Engineer: The target is a bacterial dehydratase: MAKYWEDYQVGEKFTTPGRTISEGMINIIVGLAGFTLPIFWNEEEAKKTSFGTRIAPGRLTLLIMGGLEEQSGFWDEETMVALVGINKVRITSPLRAGDTIRVHGEVTEKRETRNPERGIIVHHSICKNQKEETVAETETAHLVKRKAGNG

The starting design is an 89-residue minibinder: MSDEELEESGKRIIKDFLGLFEVAVKRQGKDTEEMKKALRELVDYLEDEVEKAIEKGESFEDLQKKLEEAIDAFGEKYFGYPLNAIYSQ

Predicted complex (target, then binder):
Amino acid sequence: MAKYWEDYQVGEKFTTPGRTISEGMINIIVGLAGFTLPIFWNEEEAKKTSFGTRIAPGRLTLLIMGGLEEQSGFWDEETMVALVGINKVRITSPLRAGDTIRVHGEVTEKRETRNPERGIIVHHSICKNQKEETVAETETAHLVKRKAGNG
Amino acid sequence: MSDEELEESGKRIIKDFLGLFEVAVKRQGKDTEEMKKALRELVDYLEDEVEKAIEKGESFEDLQKKLEEAIDAFGEKYFGYPLNAIYSQ
Repeated sequence: MAKYWEDYQVGEKFTTPGRTISEGMINIIVGLAGFTLPIFWNEEEAKKTSFGTRIAPGRLTLLIMGGLEEQSGFWDEETMVALVGINKVRITSPLRAGDTIRVHGEVTEKRETRNPERGIIVHHSICKNQKEETVAETETAHLVKRKAGNG
Repeated sequence: MSDEELEESGKRIIKDFLGLFEVAVKRQGKDTEEMKKALRELVDYLEDEVEKAIEKGESFEDLQKKLEEAIDAFGEKYFGYPLNAIYSQ
């Protein structure tokens, strides 16, 4: 049964599967995006820093969070219309190859829109690693189809 | 979280802060005596808060937030931005 805007509840929580970050993932996003800080791509330079090794760019964390949220089953493919915003982004801890991350989400707000066929669901996401350290937080908004407002 | 796990996690936060500081200094090419003194004082503060958290049984979530706030305030004062912003590149 499809999950419409009306079926989401403020306070509703979800937890995603875990995803292990590989060196390959870091290399791909660095090459794809053209990141220039040596701590992202140069192991010899990164070893000299207090980080001790290369770390992932924070945008890799955001990318993987999006995929994990999709894997959670929280969004219904038939009723999810669009991502409309990723807001209040904080990246608070680095990821290294071998780290596993998981997202914990909670619906914080439901908003009607001018189009009665659609509404907005806002959720807060906390990304944690295998040691329960928070590595990122976001506030994300999705446009979702309505059932009761449009027939 | 055990006392040992809390201490290990706190030490990692401090180590990661030093990494951020090193990146920030390298970008701006300056490291004043005032900033070096402030760095030593911050590290002492961070280490003390980890010890207090272990003694008082504070949650890691509360400890992490407290340390991050101090680190970001340091970044704002000496570099003009919260140091965690370096991760967002």

Where do they meet?

Analyst: Largely along target loops, which offer nonpolar side chains such as L37, F51, I91 and P94 and charged ones such as R90, R96 and E133. All structures and binding effects here are computed estimates that only experiments could confirm. Each trial is compared with the reference, the best design so far.

Engineer: The first trial makes E8->V and D16->F in binder helix 1, where E8 forms a salt bridge with target K131, and D16 pairs with target R96 and touches P94. Where does the variant land relative to the reference?

Analyst: Below it in predicted binding, with no reliable placement on the target. Losing the acids or adding bulk at position 16 could be responsible.

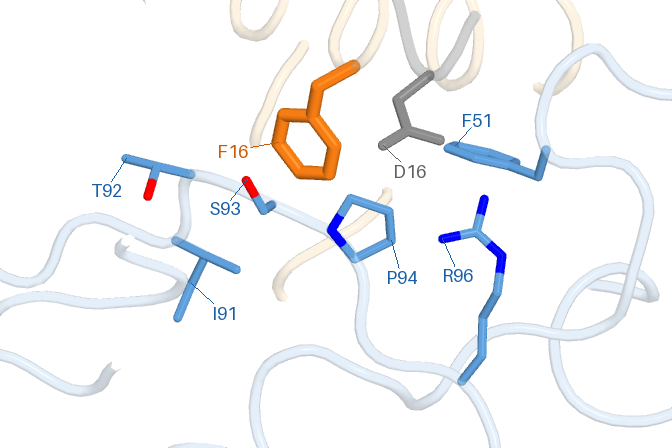
D16->F near target P94 and R96, with the old side chain gray, the new one orange and target residues blue. Only one of the repeated predictions is pictured each time, with dashes for its possible hydrogen bonds; a bond that most other predictions lack is treated as absent in the text.

Engineer: Next come D16->N and Q89->M. The binder's terminal Q89 rests against target L37, its backbone hydrogen-bonded to R59. Do these compromise recognition?

Analyst: No, predicted recognition improves, and this becomes the reference. N16 keeps target P94 without the salt bridge, while M89 grazes target F35, L37 and F40, a greasy patch that may suit methionine. Binder E61 gains a salt bridge to target K128 as E8 loses its own. Neither replacement can be credited alone.

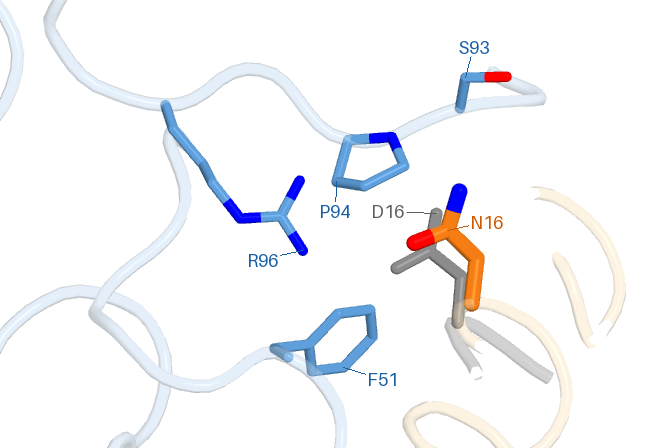
D16->N beside target P94 and R96.

Engineer: Binder Q64, in helix 3, hydrogen-bonds to target S93 and the T134 backbone; binder S88 bonds through its backbone to target R59. Could Q64->L with S88->T cost some grip?

Analyst: Yes, the predicted grip loosens sharply, and no dependable bound arrangement emerges. Leucine cannot make glutamine's hydrogen bonds, though threonine's extra methyl might also interfere.

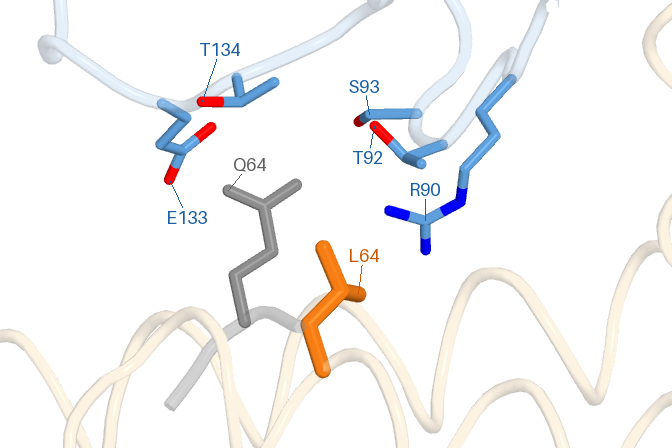
Q64->L near target S93 and T134.

Engineer: Binder E68 pairs with target R90 and hydrogen-bonds to T92, while N84, in helix 4, brushes target I91 and T92. Is E68->L with N84->T an upgrade or a downgrade?

Analyst: A predicted upgrade, and both are carried forward. L68 lies against target T92, and T84 skims target R90 and I91. Nonpolar contact may compensate for the lost polar bonds, but the contribution of each is unresolved.

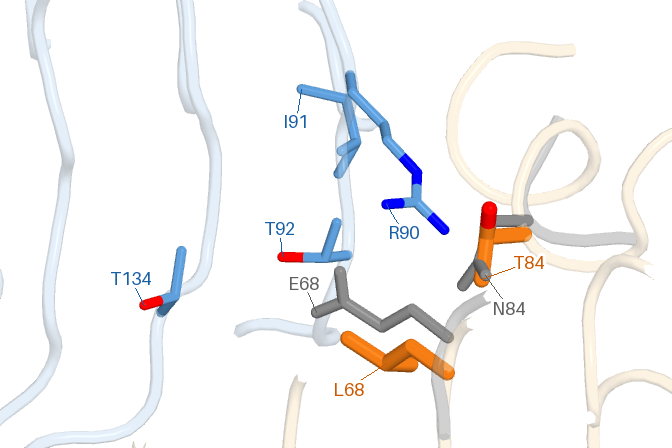
E68->L and N84->T near target R90, I91 and T92.

Engineer: Binder E7 has no lasting target contact, and F60 leans on target E132 and E133. Where does E7->R with F60->L land?

Analyst: Above the reference in predicted binding, so it takes over. L60 touches the same glutamates and R7 stays clear. Leucine may fit more easily, or arginine may act indirectly; the contacts do not explain the gain.

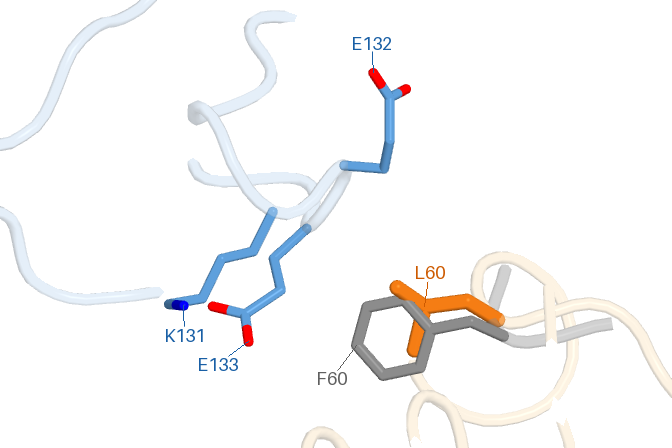
F60->L beside target E132 and E133.

Engineer: Binder G29, in a loop, and D44, in helix 2, both sit off the interface. Do G29->K and D44->P compromise recognition?

Analyst: No, predicted recognition is essentially unaffected, and the reference stays. Neither new residue engages the target, although binder N16 now touches target F51. Proline can disrupt helices, yet no cost is evident.

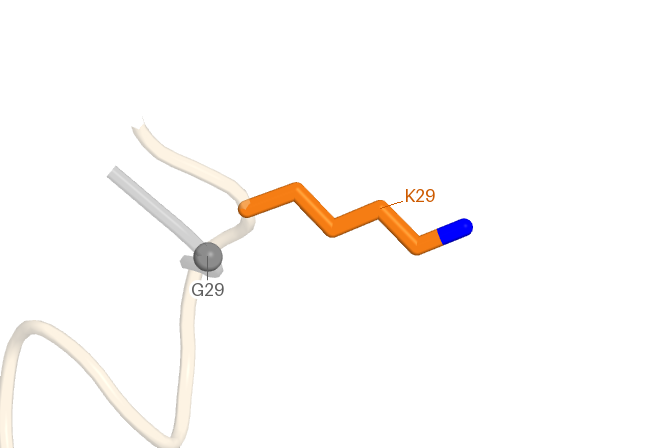
G29->K, with no target residue close enough to show.

Engineer: Could E33->D and A70->K, at helical binder positions without regular target contact, cost some grip?

Analyst: No, the modelled grip stays about as before, and neither is kept. Both remain out of contact, which probably explains the tolerance.

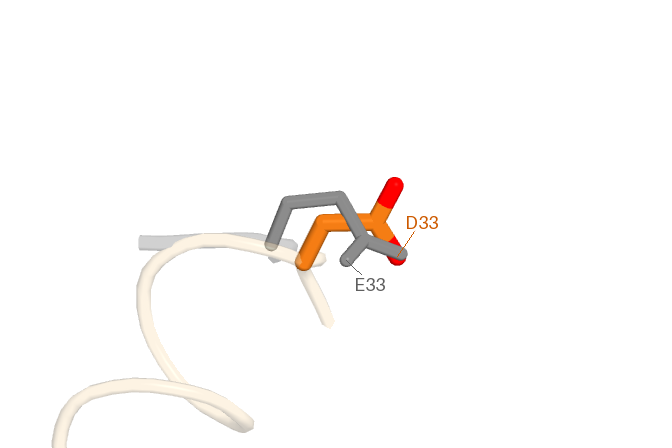
E33->D, with no target residue nearby.

Engineer: In binder helix 1, L20 touches target F51 and K26 forms a salt bridge with target E45. Is L20->V with K26->Y an upgrade or a downgrade?

Analyst: A downgrade in predicted binding. V20 still reaches F51, but Y26 loses E45. The missing charge pair or valine's shorter reach may outweigh a new hydrogen bond from binder N16 to target R96.

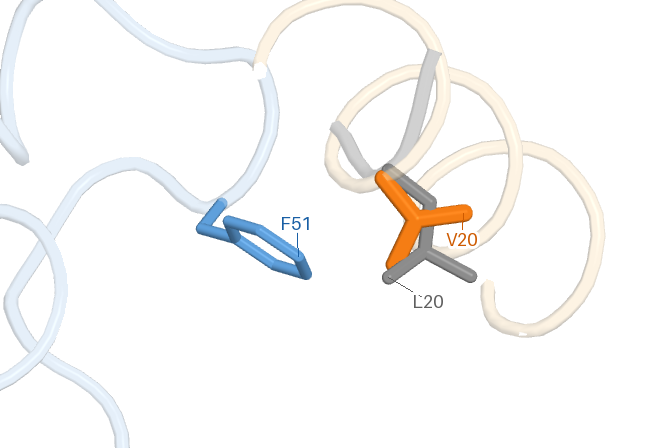
L20->V beside target F51.

Engineer: Binder E61 now only skirts target K128, while D72 pairs with target R90. Where does E61->D with D72->W land?

Analyst: On par in the predictions, so the reference holds. D61 forms a salt bridge with K128, W72 lies against R90, and binder N16 bonds to target R96. Gains and losses may cancel.

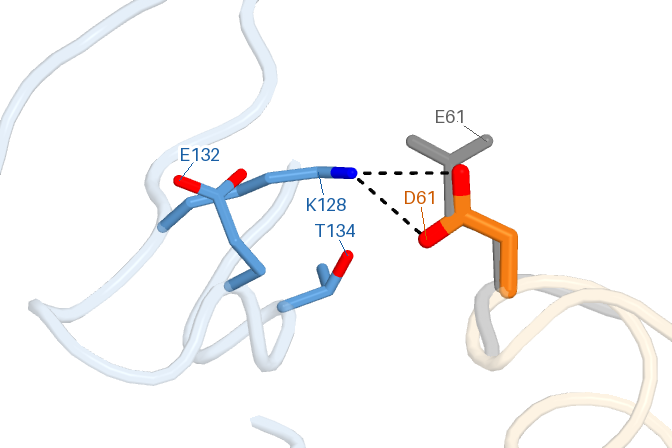
E61->D near target K128, E132 and T134.

Engineer: Binder I54 has no consistent target partner, and L68 rests on target T92. Do I54->V and L68->N compromise recognition?

Analyst: No, computed recognition is about the same, and neither is adopted. V54 stays out of contact and N68 only grazes T92, suggesting leucine is not essential there.

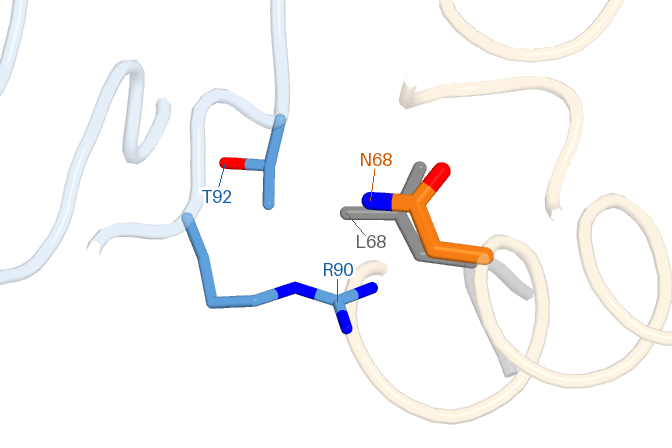
L68->N near target R90 and T92.

Engineer: Binder R12 pairs with target E133 while lying against the like-charged K131. Binder Y87 nestles among target F51, I55 and I91 through P94, with a backbone hydrogen bond to G58. Could R12->I and Y87->R cost some grip?

Analyst: Yes, the predicted grip is far weaker, and the complex cannot be modelled with confidence. A charge probably suits that largely nonpolar pocket poorly, and isoleucine cannot pair with E133.

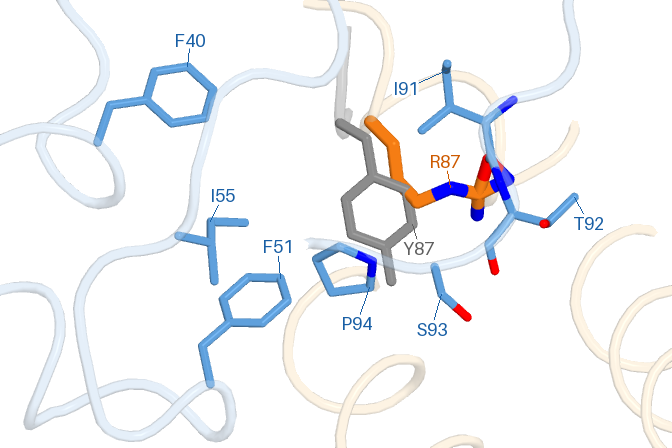
Y87->R among target F51, I55, I91 and P94.

Engineer: At those same binder positions, are R12->Y and Y87->W an upgrade or a downgrade?

Analyst: A predicted downgrade. Y12 hydrogen-bonds to target R96 but gives up the salt bridge. W87 keeps most pocket contacts yet loses target I55, and binder Q64 lets go of target S93. The larger ring may sit differently, though both replacements could contribute.

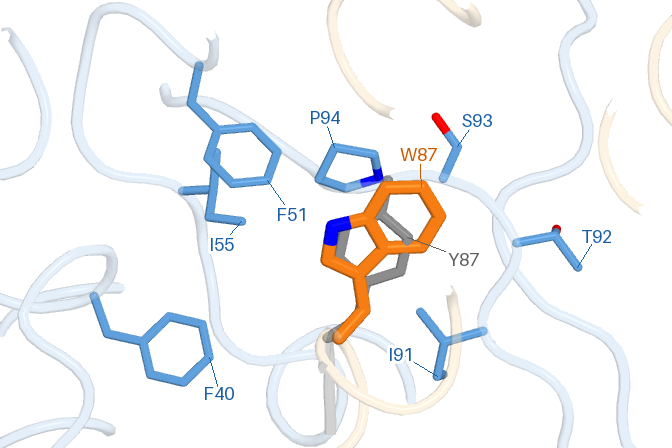
Y87->W among target F51, I55, I91 and P94.

Engineer: In binder helix 4, T84 lightly touches target R90 and I91, and I86 brushes target L37, I39 and F40. Where does T84->V with I86->K land?

Analyst: Far below the reference in predicted binding. V84 meets target T92, but K86 leaves the nonpolar patch. Binder Y87 loses target F51 and I55, and Q64 its bond to target S93, while N16 gains hydrogen bonds. A charge beside that patch may unsettle the neighboring tyrosine.

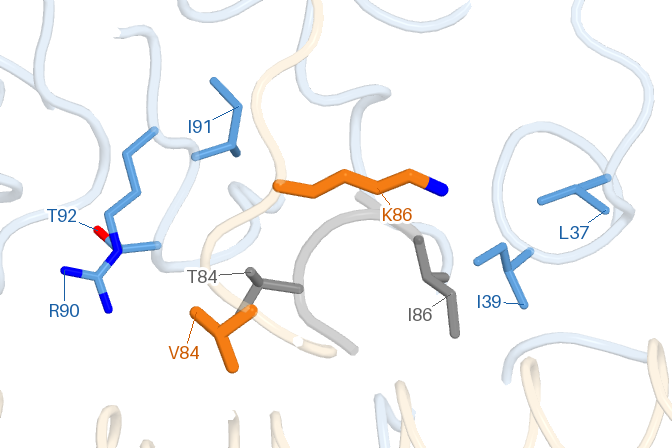
T84->V and I86->K near target L37, I39, I91 and T92.

Engineer: With binder R12 paired to target E133 and L68 against target T92, do R12->V and L68->D compromise recognition?

Analyst: Yes, predicted recognition suffers. V12 only skims E133, D68 makes glancing contact with target R90 and T92, and binder L60 loses target E132. Since similarly sized asparagine seems tolerated at 68, the lost arginine or the added charge is the likelier cause.

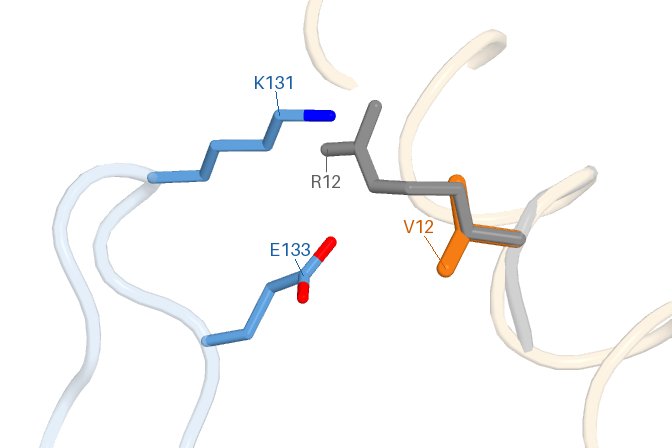
R12->V near target K131 and E133.

Engineer: Binder R27 just reaches target L37, and Q64 hydrogen-bonds to target S93 and T134. Could R27->I with Q64->W cost some grip?

Analyst: Yes, the modelled grip loosens. I27 settles against L37, and binder T84 bonds to target R90, but W64 touches S93 and T134 without hydrogen bonding. Together with the leucine variant, this suggests those bonds matter.

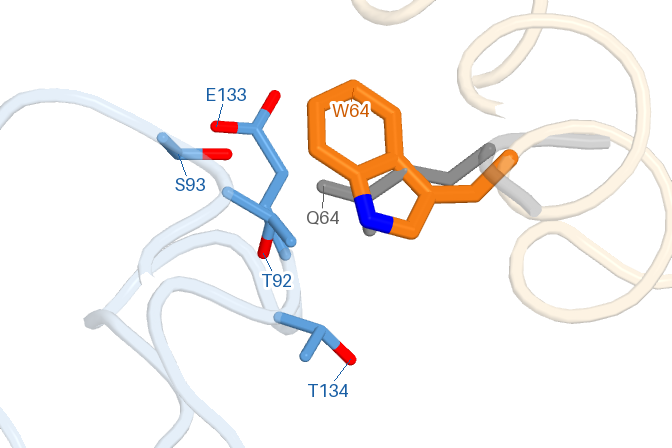
Q64->W beside target S93 and T134.

Engineer: Binder N16 touches target P94, and M89 touches target L37. Is N16->I with M89->Y an upgrade or a downgrade?

Analyst: A large predicted downgrade, leaving no credible docked structure. As with phenylalanine, a nonpolar residue at 16 may sit badly near target R96, or tyrosine may crowd the terminus.

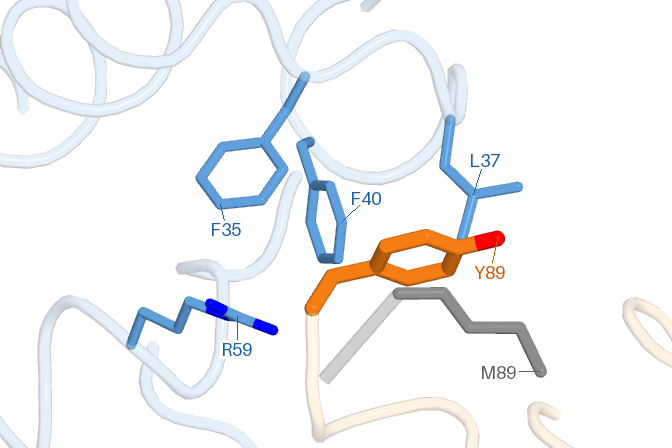
M89->Y near target F35, L37, F40 and R59.

Engineer: Binder L20 and Y87 both lie against target F51, with Y87 occupying the pocket. Where does L20->V with Y87->M land?

Analyst: Below the reference in predicted binding. V20 keeps F51, but M87 loses target F51, I55 and the G58 bond, which binder M89 picks up. Binder V23, K26 and Q64 also lose contacts. Methionine may fill the pocket less well, but V20 appears in both weaker variants that carry it and could share the blame.

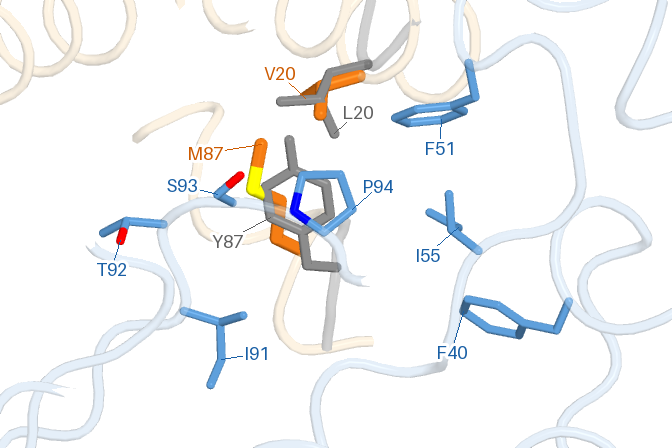
Y87->M and L20->V near target F51, I55 and P94.

Engineer: Which design is best overall?

Analyst: The fifth trial's, carrying E7->R, D16->N, F60->L, E68->L, N84->T and Q89->M. It is predicted to bind far better than the start, with a confidently modelled interface: MSDEELRESGKRIIKNFLGLFEVAVKRQGKDTEEMKKALRELVDYLEDEVEKAIEKGESLEDLQKKLLEAIDAFGEKYFGYPLTAIYSM

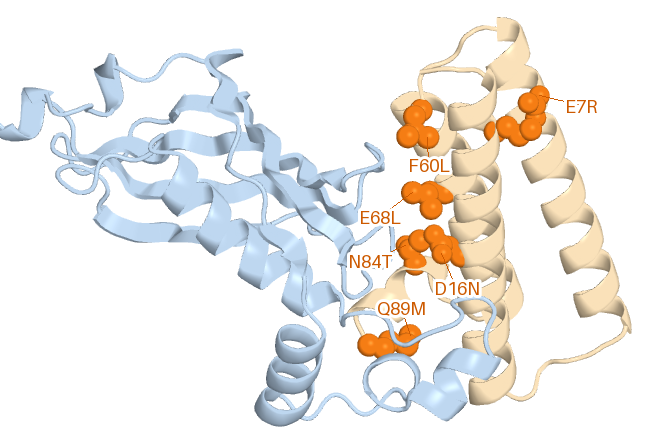
The final complex, with the target pale blue, the binder pale orange and side chains differing from the start as orange spheres.

Engineer: What does this target want from a binder?

Analyst: The predictions favor tyrosine at binder position 87, in the pocket around target F51, I55 and P94, with nonpolar I86 and M89 toward target L37, and L20 against target F51. Around that core they favor binder Q64 hydrogen-bonding to target S93 and T134, binder R12 and K26 pairing with target E133 and E45, and a small polar residue at 16. Leucine suits binder positions 60 and 68, though 68 appears flexible.

They argue against positive charge at 86 or 87, nonpolar residues at 16 or 64, and removing R12. Because every trial pairs replacements, these preferences for individual positions remain inferences.